A glutamate on one of the target's helices lay at the center of this site, with the nanobody's CDR2 loop gathered around it. The target was an RWD domain-containing protein from Protostomia, possibly a single domain of it.

Target sequence: MACLARLKEDIRVLETAFPRVHNRFQVLTATVDELTCRFIGRNGEKFDVQANITETYPQTAPIWFSDSEDASTLGIVGELANTKPEQFNILYQTKLLIEGYADSMI

Starting nanobody (VHH): QVQLVESGGGSVQAGGSLRLSCAASGKILDILRPGWFRQAPGKEREGVAALKTFSGRTYYADSVKGRFTVSLDNAKNTVYLQMNSLKPEDTALYYCAARGLYDDSSGYNRLYEYWGQGTQVTVSA

In silico complex, binder last:
């Protein structure tokens, strides 16, 4: 499967699992170049994280970042820099984000 | 929906070992932070061990550190609790619990949504 075809399929899976109406985690935008996701906190607060998707996906990991000042969000994003090659696909990466969010209780 | 079924309980003398199994009805990679809990008669249910499905980080109650090990087998959709150096104080009904990855219930304060029926562990002196 070509890298672009793999990425498009991964995007479709992700958008199906986490639509904009999802109560906890939402995919807001997803293109071959970028991904924007939103966490919904227990008080309804919204925390956005972004990724730049590299041309060599999934051989190289997305580059995640956030404009949020929330320490838990920044910590979760920071831990994604320590993933292994088999975890570089965006399906696994977003599961790691969701798992971190559940633990941080933001 | 996730259904959890425990097995492997039984009676053992102090110092012995048992391995508990928790089979999940769905793919284990659709479960967040499966864990083990126990409840002795007349006591409140307490957390024993948990494992983060994707990061692999483990957590243990102080009373079981060094003696119990939680692990995950993705191919078998099963979470294990290896219990070594068992003590009479470990006697309890042991439960497996988990939270679903795709669960969109936003208002809950609980880490665990799905629970097994429990398996009895009895440790005699």
């Amino acid at each position: 499967m070509a890298c672009l075809a793999r990425l498009k399929e991964d995007i479709r899976v992700l958008e199906t699992a986490f639509p904009r109406v999802h109560n906890r985690f939402q995919v807001l935008t997803a293109t071959v170049d970028e991904l924007t996701c939103r966490f919904i906190g227990r008080n309804g607060e919204k925390f956005d994280v972004q990724a730049n998707i590299t041309e060599t996906y999934p051989q190289t990991a997305p580059i995640w970042f956030s404009d949020s000042e929330d320490a838990s969000t920044l910590g979760i994003v920071g831990e994604l820099a320590n993933t292994k090659p088999e975890q570089f696909n965006i399906l696994y990466q977003t599961k790691l984000l969701i798992e971190g969010y559940a633990d941080s209780m933001i | 929906q996730v259904q959890l079924v425990e097995s492997g309980g039984g009676s053992v003398q102090a110092g012995g070992s048992l391995r508990l199994s928790c089979a999940a009805s769905g793919k284990i990679l659709d479960i967040l932070r499966p864990g083990w809990f126990r409840q002795a008669p007349g006591k409140e249910r307490e957390g024993v061990a948990a494992l983060k499905t994707f990061s692999g980080r483990t957590y243990y109650a102080d009373s079981v550190k060094g003696r119990f090990t939680v692990s995950l087998d993705n191919a078998k959709n099963t979470v294990y609790l290896q219990m070594n150096s068992l003590k009479p104080e470990d006697t309890a009904l042991y439960y497996c619990a988990a939270r679903g990855l795709y669960d969109d219930s936003s208002g809950y304060n609980r880490l665990y949504e799905y629970w097994g029926q429990g398996t009895q562990v009895t440790v005699s002196a």

Nothing was measured: the structures were predicted, and every effect on binding was a computed judgment of the modelled interface. Numbering runs sequentially along each chain, without an antibody scheme. The glutamate was target E99, and CDR3 reached a second patch around target F18, H22, N23 and R24. All substitutions were in the binder.

## Variant 1: position 104

D104->E in CDR3 scored level with the starting design and was not kept. Both acids rested against target H22 and N23 and hydrogen-bonded to N23, the aspartate through its backbone. This loop contact apparently had room for an extra methylene but gained nothing from it.

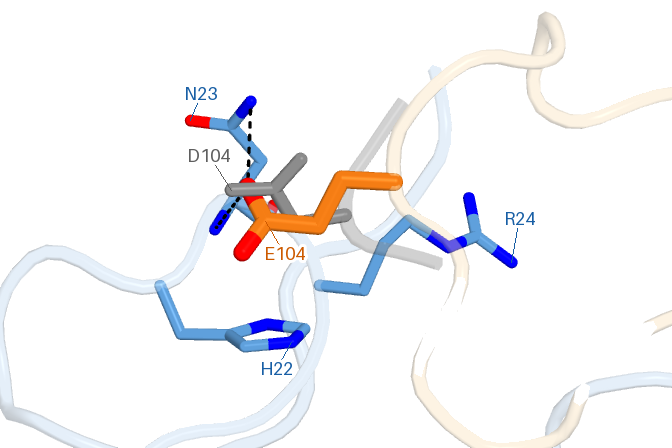
D104->E near target H22, N23 and R24, with the old side chain gray, the new one orange and target residues blue. Only one of the repeated predictions is pictured each time, with dashes for its possible hydrogen bonds; some don't hold up in repeat predictions, and the text doesn't count them.

## Variant 2: position 102

Y102->L in CDR3 ranked worse than the starting design. The tyrosine had lain against target A17 and F18, whereas the leucine variant could not be placed reliably. A flat aromatic ring probably suited this patch better than a smaller, branched side chain.

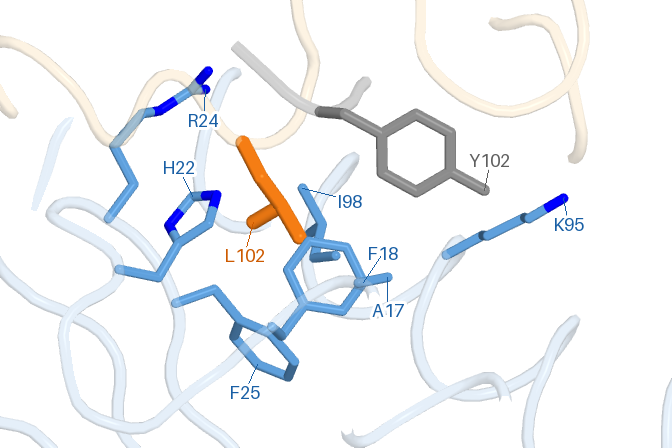
Y102->L laid onto the earlier pose, with target A17, F18, K95 and nearby residues.

## Variant 3: positions 59, 99 and 109

Y59->L in CDR2, with R99->N and N109->D in CDR3, outperformed the starting design in silico and became the running best. Binder N109 had only grazed target R42, but D109 packed against it and formed salt bridges with both R24 and R42. Binder R99 had held a positive charge near target R24, and Y59 had brushed target D103; neither replacement made a lasting contact.

Elsewhere, binder S55 gained a hydrogen bond to target E99, and binder Y108 settled against target I98. Better charge matching around the target arginines was a plausible cause, though no substitution was tested alone.

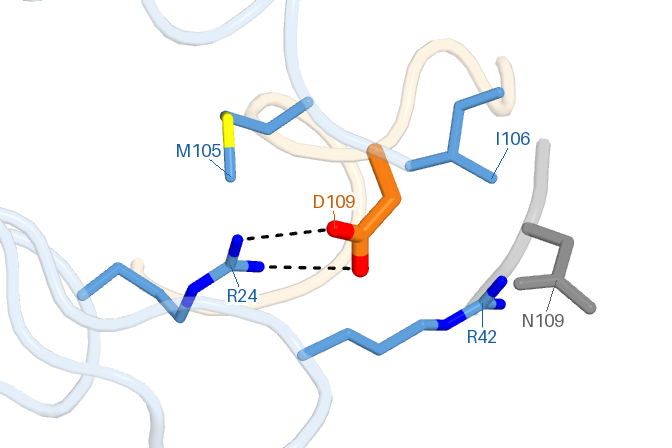
N109->D with target R24, R42, M105 and I106, the old binder laid onto the new pose.

## Variant 4: positions 52, 54 and 104

K52->F and F54->Q in CDR2, plus D104->G in CDR3, scored far below the running best. Binder K52 had lain against target E99 and formed a salt bridge with target D103. F54 had covered target Y92, K95, L96 and E99, while D104 had touched H22 and N23. No dependable pose emerged, and the lost charge pair, ring and loop contact could each have contributed.

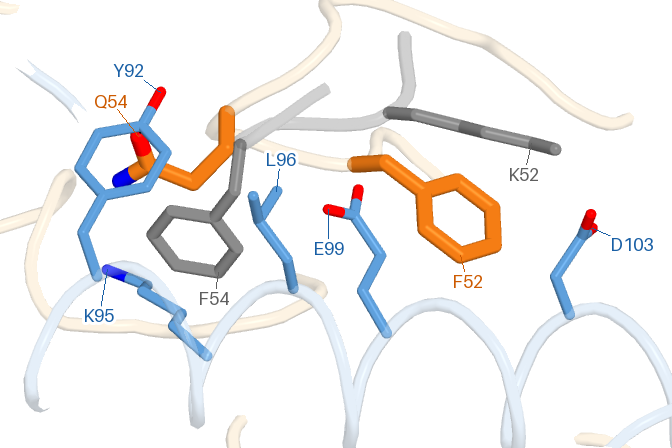
F54->Q and K52->F beside target Y92, K95, L96, E99 and D103.

## Variant 5: position 55

S55->N in CDR2 was predicted to diminish binding sharply. The serine had hydrogen-bonded to target E99 through both backbone and side chain, and without it the docking became uncertain. Asparagine can also donate hydrogen bonds, but its longer amide may not have fitted the same geometry.

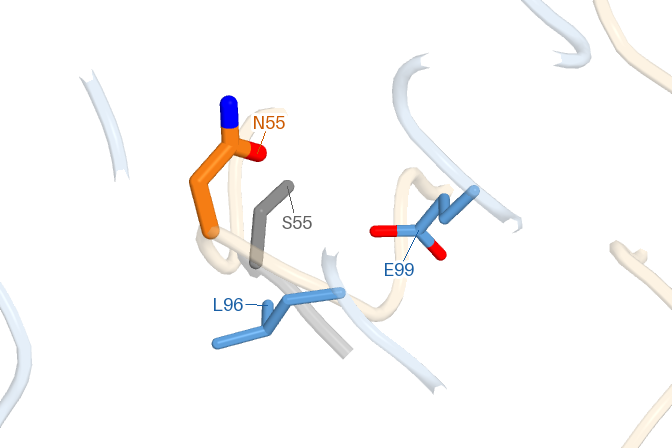
S55->N laid onto the earlier pose, near target L96 and E99.

## Variant 6: position 53

With T53->G in CDR2, the modelled interface deteriorated severely. The threonine had bonded to target E99 through its backbone, which glycine retains, yet no convincing complex formed. Glycine's flexibility may have loosened the loop that presented this backbone to the glutamate.

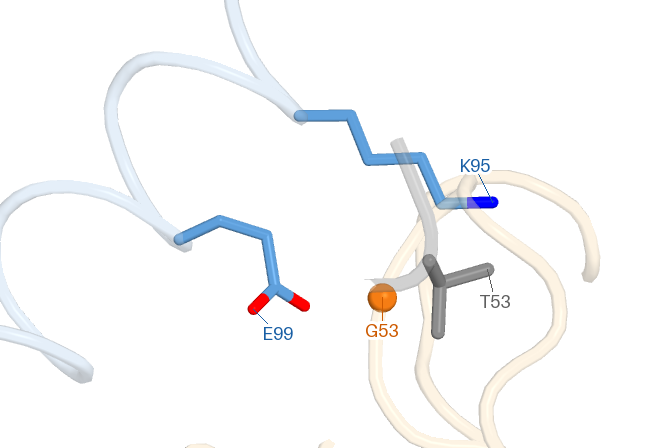
T53->G beside target K95 and E99.

## Variant 7: positions 103, 107 and 109

The CDR3 substitutions D103->L, G107->Y and D109->R together ranked far worse, leaving the binder's placement unresolved. Binder D103 and G107 had only skimmed target H22 and A102, respectively. D109 had paired with target R24 and R42, so reversing its charge probably introduced repulsion, although the added bulk at the other positions could also have mattered.

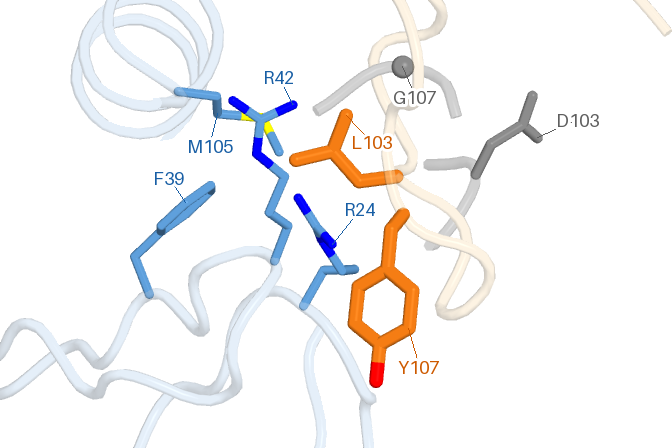
D103->L and G107->Y with target R24, F39, R42 and M105.

## Variant 8: position 57

R57->Y in CDR2 underperformed badly in silico and yielded no trustworthy pose. The arginine had made no consistent contact with the target in the running best, so the contacts did not explain the result.

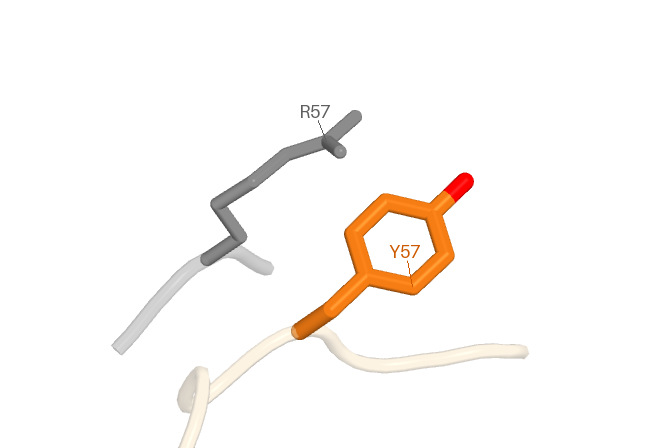
R57->Y, with no target residue close enough to be drawn.

## Variant 9: positions 54, 108 and 109

F54->E in CDR2, combined with Y108->F and D109->A in CDR3, scored far below the running best. The docking was again unsettled. An acid replaced the ring that had packed on target Y92, K95, L96 and E99, potentially repelling E99. Binder Y108, which had rested on target R24, I98 and Y101, lost its hydroxyl, and alanine could not reproduce the salt bridges to R24 and R42. These effects could not be separated.

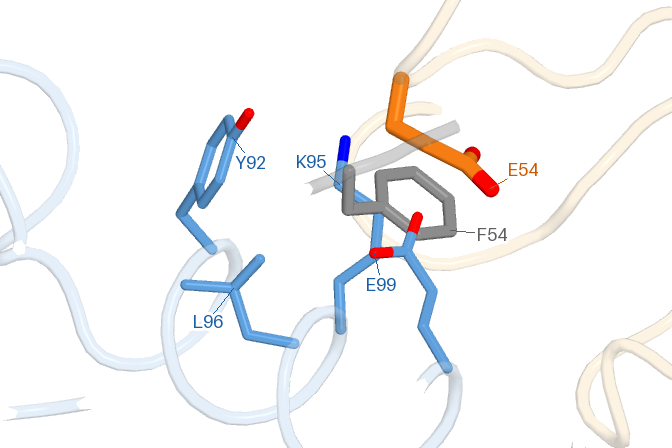
F54->E against target Y92, K95, L96 and E99.

## Variant 10: position 54

F54->I on its own ranked far worse, with no reliable binding arrangement. Isoleucine preserved the hydrophobic character, so that alone was evidently insufficient. The helix surface at target Y92, K95 and L96 seemed to need a broad ring, and branching near the backbone may also have disturbed the hydrogen bonds to target Y92 and E99.

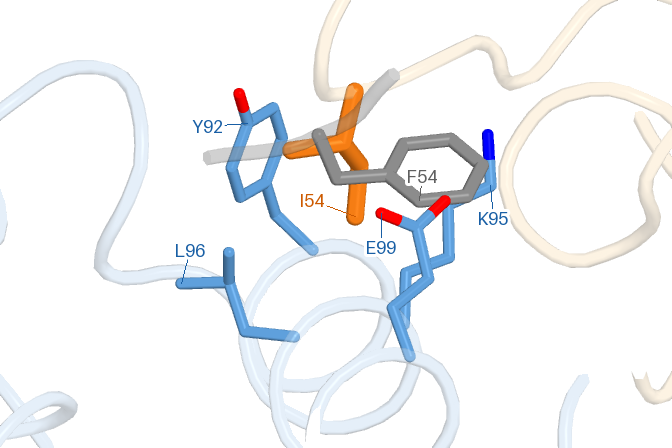
F54->I against target Y92, K95, L96 and E99.

## Variant 11: position 33

A large predicted loss of binding followed R33->E in CDR1. The arginine had formed a salt bridge with target D103, and the variant found no well-defined pose. Glutamate presumably turned that attraction into repulsion on an acidic stretch of the target.

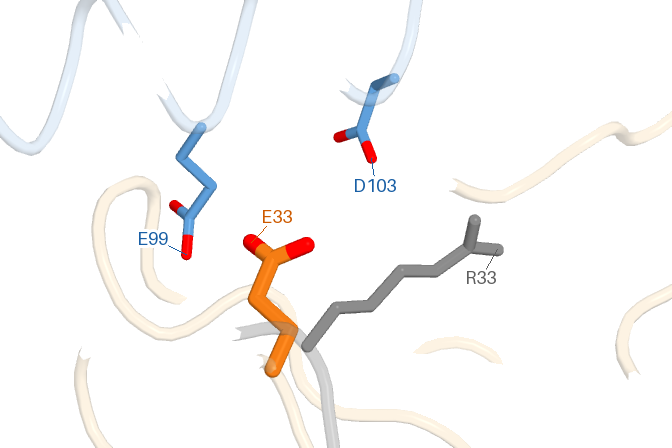
R33->E laid onto the earlier pose, near target E99 and D103.

## Variant 12: position 30

D30->E in CDR1 scored far below the running best. The aspartate had paired with target K95, whereas the variant's position on the target was uncertain. Because the charge was unchanged, side-chain length may have mattered, but the contacts did not account for so large a drop.

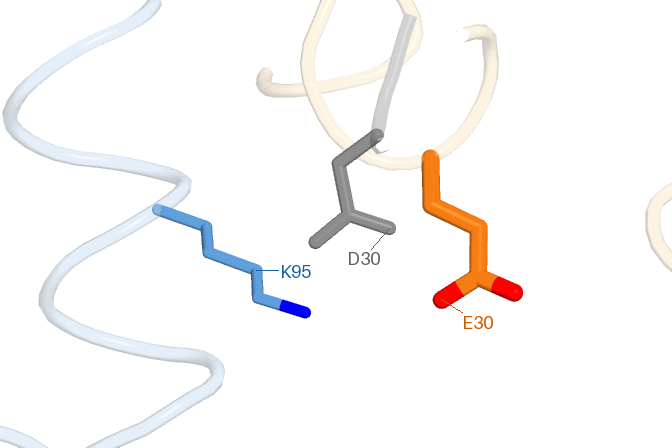
D30->E laid onto the earlier pose, beside target K95.

## Variant 13: position 101

L101->R in CDR3 was predicted to boost binding and became the running best. The leucine had packed against target K95 and I98, while the arginine made no persistent contact. Around it, binder Y102 gained packing on K95, and binder D103 gained packing on target F18 and a backbone hydrogen bond to H22. Binder D104 stopped packing on target N23. The benefit therefore seemed indirect, perhaps from a reseating of CDR3.

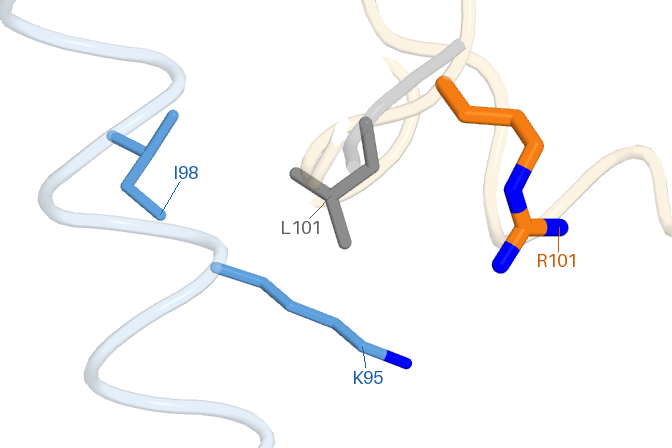
L101->R near target K95 and I98.

## Variant 14: position 102

The modelled interface deteriorated with Y102->V in CDR3. Tyrosine had spanned target F18 and K95; valine touched K95 and I98 but no longer reached F18. Binder R110 also lost its packing and hydrogen bond with target D103. As with leucine, an aliphatic side chain seemed a poor stand-in for the ring.

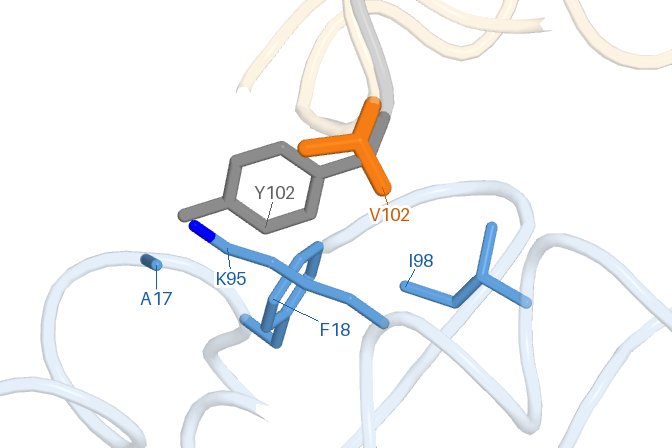
Y102->V among target A17, F18, K95 and I98.

## Variant 15: position 55

S55->A in CDR2 underperformed the running best by a wide margin in silico, and no credible pose remained. Alanine removed the hydroxyl that had hydrogen-bonded to target E99. Together with the asparagine result, this suggested that the position needed both small size and a hydrogen-bond donor.

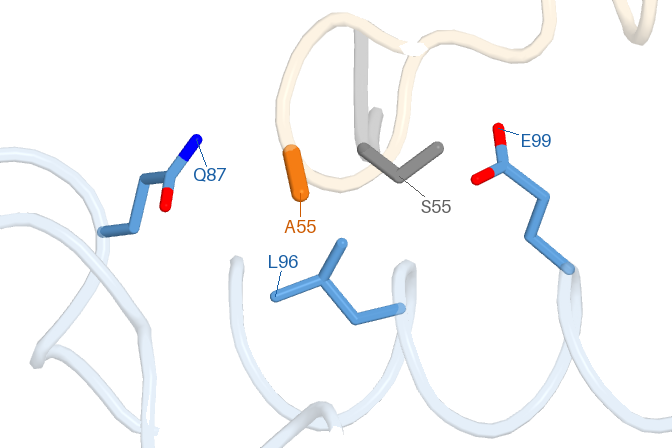
S55->A laid onto the earlier pose, with target Q87, L96 and E99.

## Variant 16: position 99

N99->R in CDR3 scored far above the running best and was kept. The asparagine had made no stable contact, but the arginine formed a salt bridge with target D103 and hydrogen-bonded to the backbone of M105. Binder R33 gained hydrogen bonds to the backbone of both residues, and framework F37 packed on target I106. Binder K52 lost its contacts with target D103, and binder R110 its hydrogen bond to that residue's backbone.

This restored the starting residue, which had originally sat near target R24. Its value apparently depended on context: in the altered binder, it engaged the target's acidic C-terminal tail.

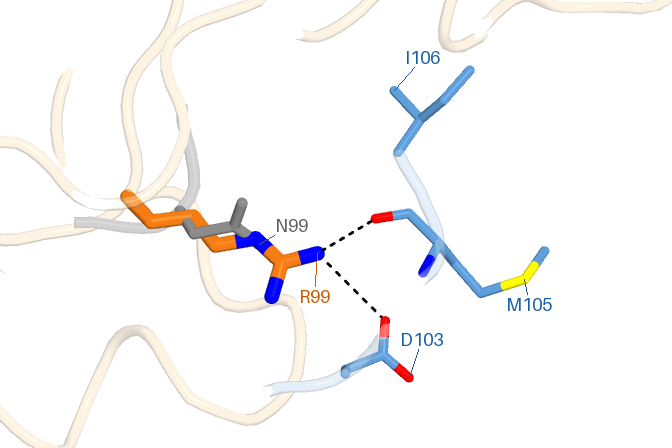
N99->R with target D103, M105 and I106.

## What the predictions favored

Variant 16 was the best design overall and ranked far better than the start, with a confidently predicted interface. It carried Y59->L, L101->R and N109->D.

Final sequence: QVQLVESGGGSVQAGGSLRLSCAASGKILDILRPGWFRQAPGKEREGVAALKTFSGRTLYADSVKGRFTVSLDNAKNTVYLQMNSLKPEDTALYYCAARGRYDDSSGYDRLYEYWGQGTQVTVSA

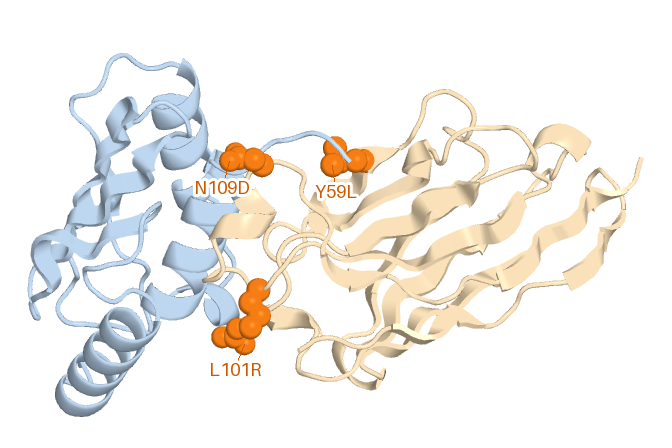
The final complex, with the target pale blue, the binder pale orange and side chains that differ from the start as orange spheres.

On the target helix, the predictions favored an intact binder T53, F54 and S55: backbone hydrogen bonds to target E99, an aromatic ring over Y92, K95 and L96, and a small hydroxyl beside E99. Binder position 102 preferred tyrosine against target F18 and K95, while position 101 did better with arginine than leucine despite losing direct contact.

The favored charges complemented the target. Binder D30 met target K95, D109 met R24, and R57 met E79 in the final model. Binder R33, R99 and R110 surrounded target D103 and M105, while binder F37, A50, L59 and Y112 enclosed target I106, although that packing was not tested separately.

The predictions argued against reversing these charges, replacing the rings at binder positions 54 and 102 with aliphatic side chains, or putting glycine at 53. Even conservative substitutions at 30 and 55 were costly, whereas position 104 tolerated either acid.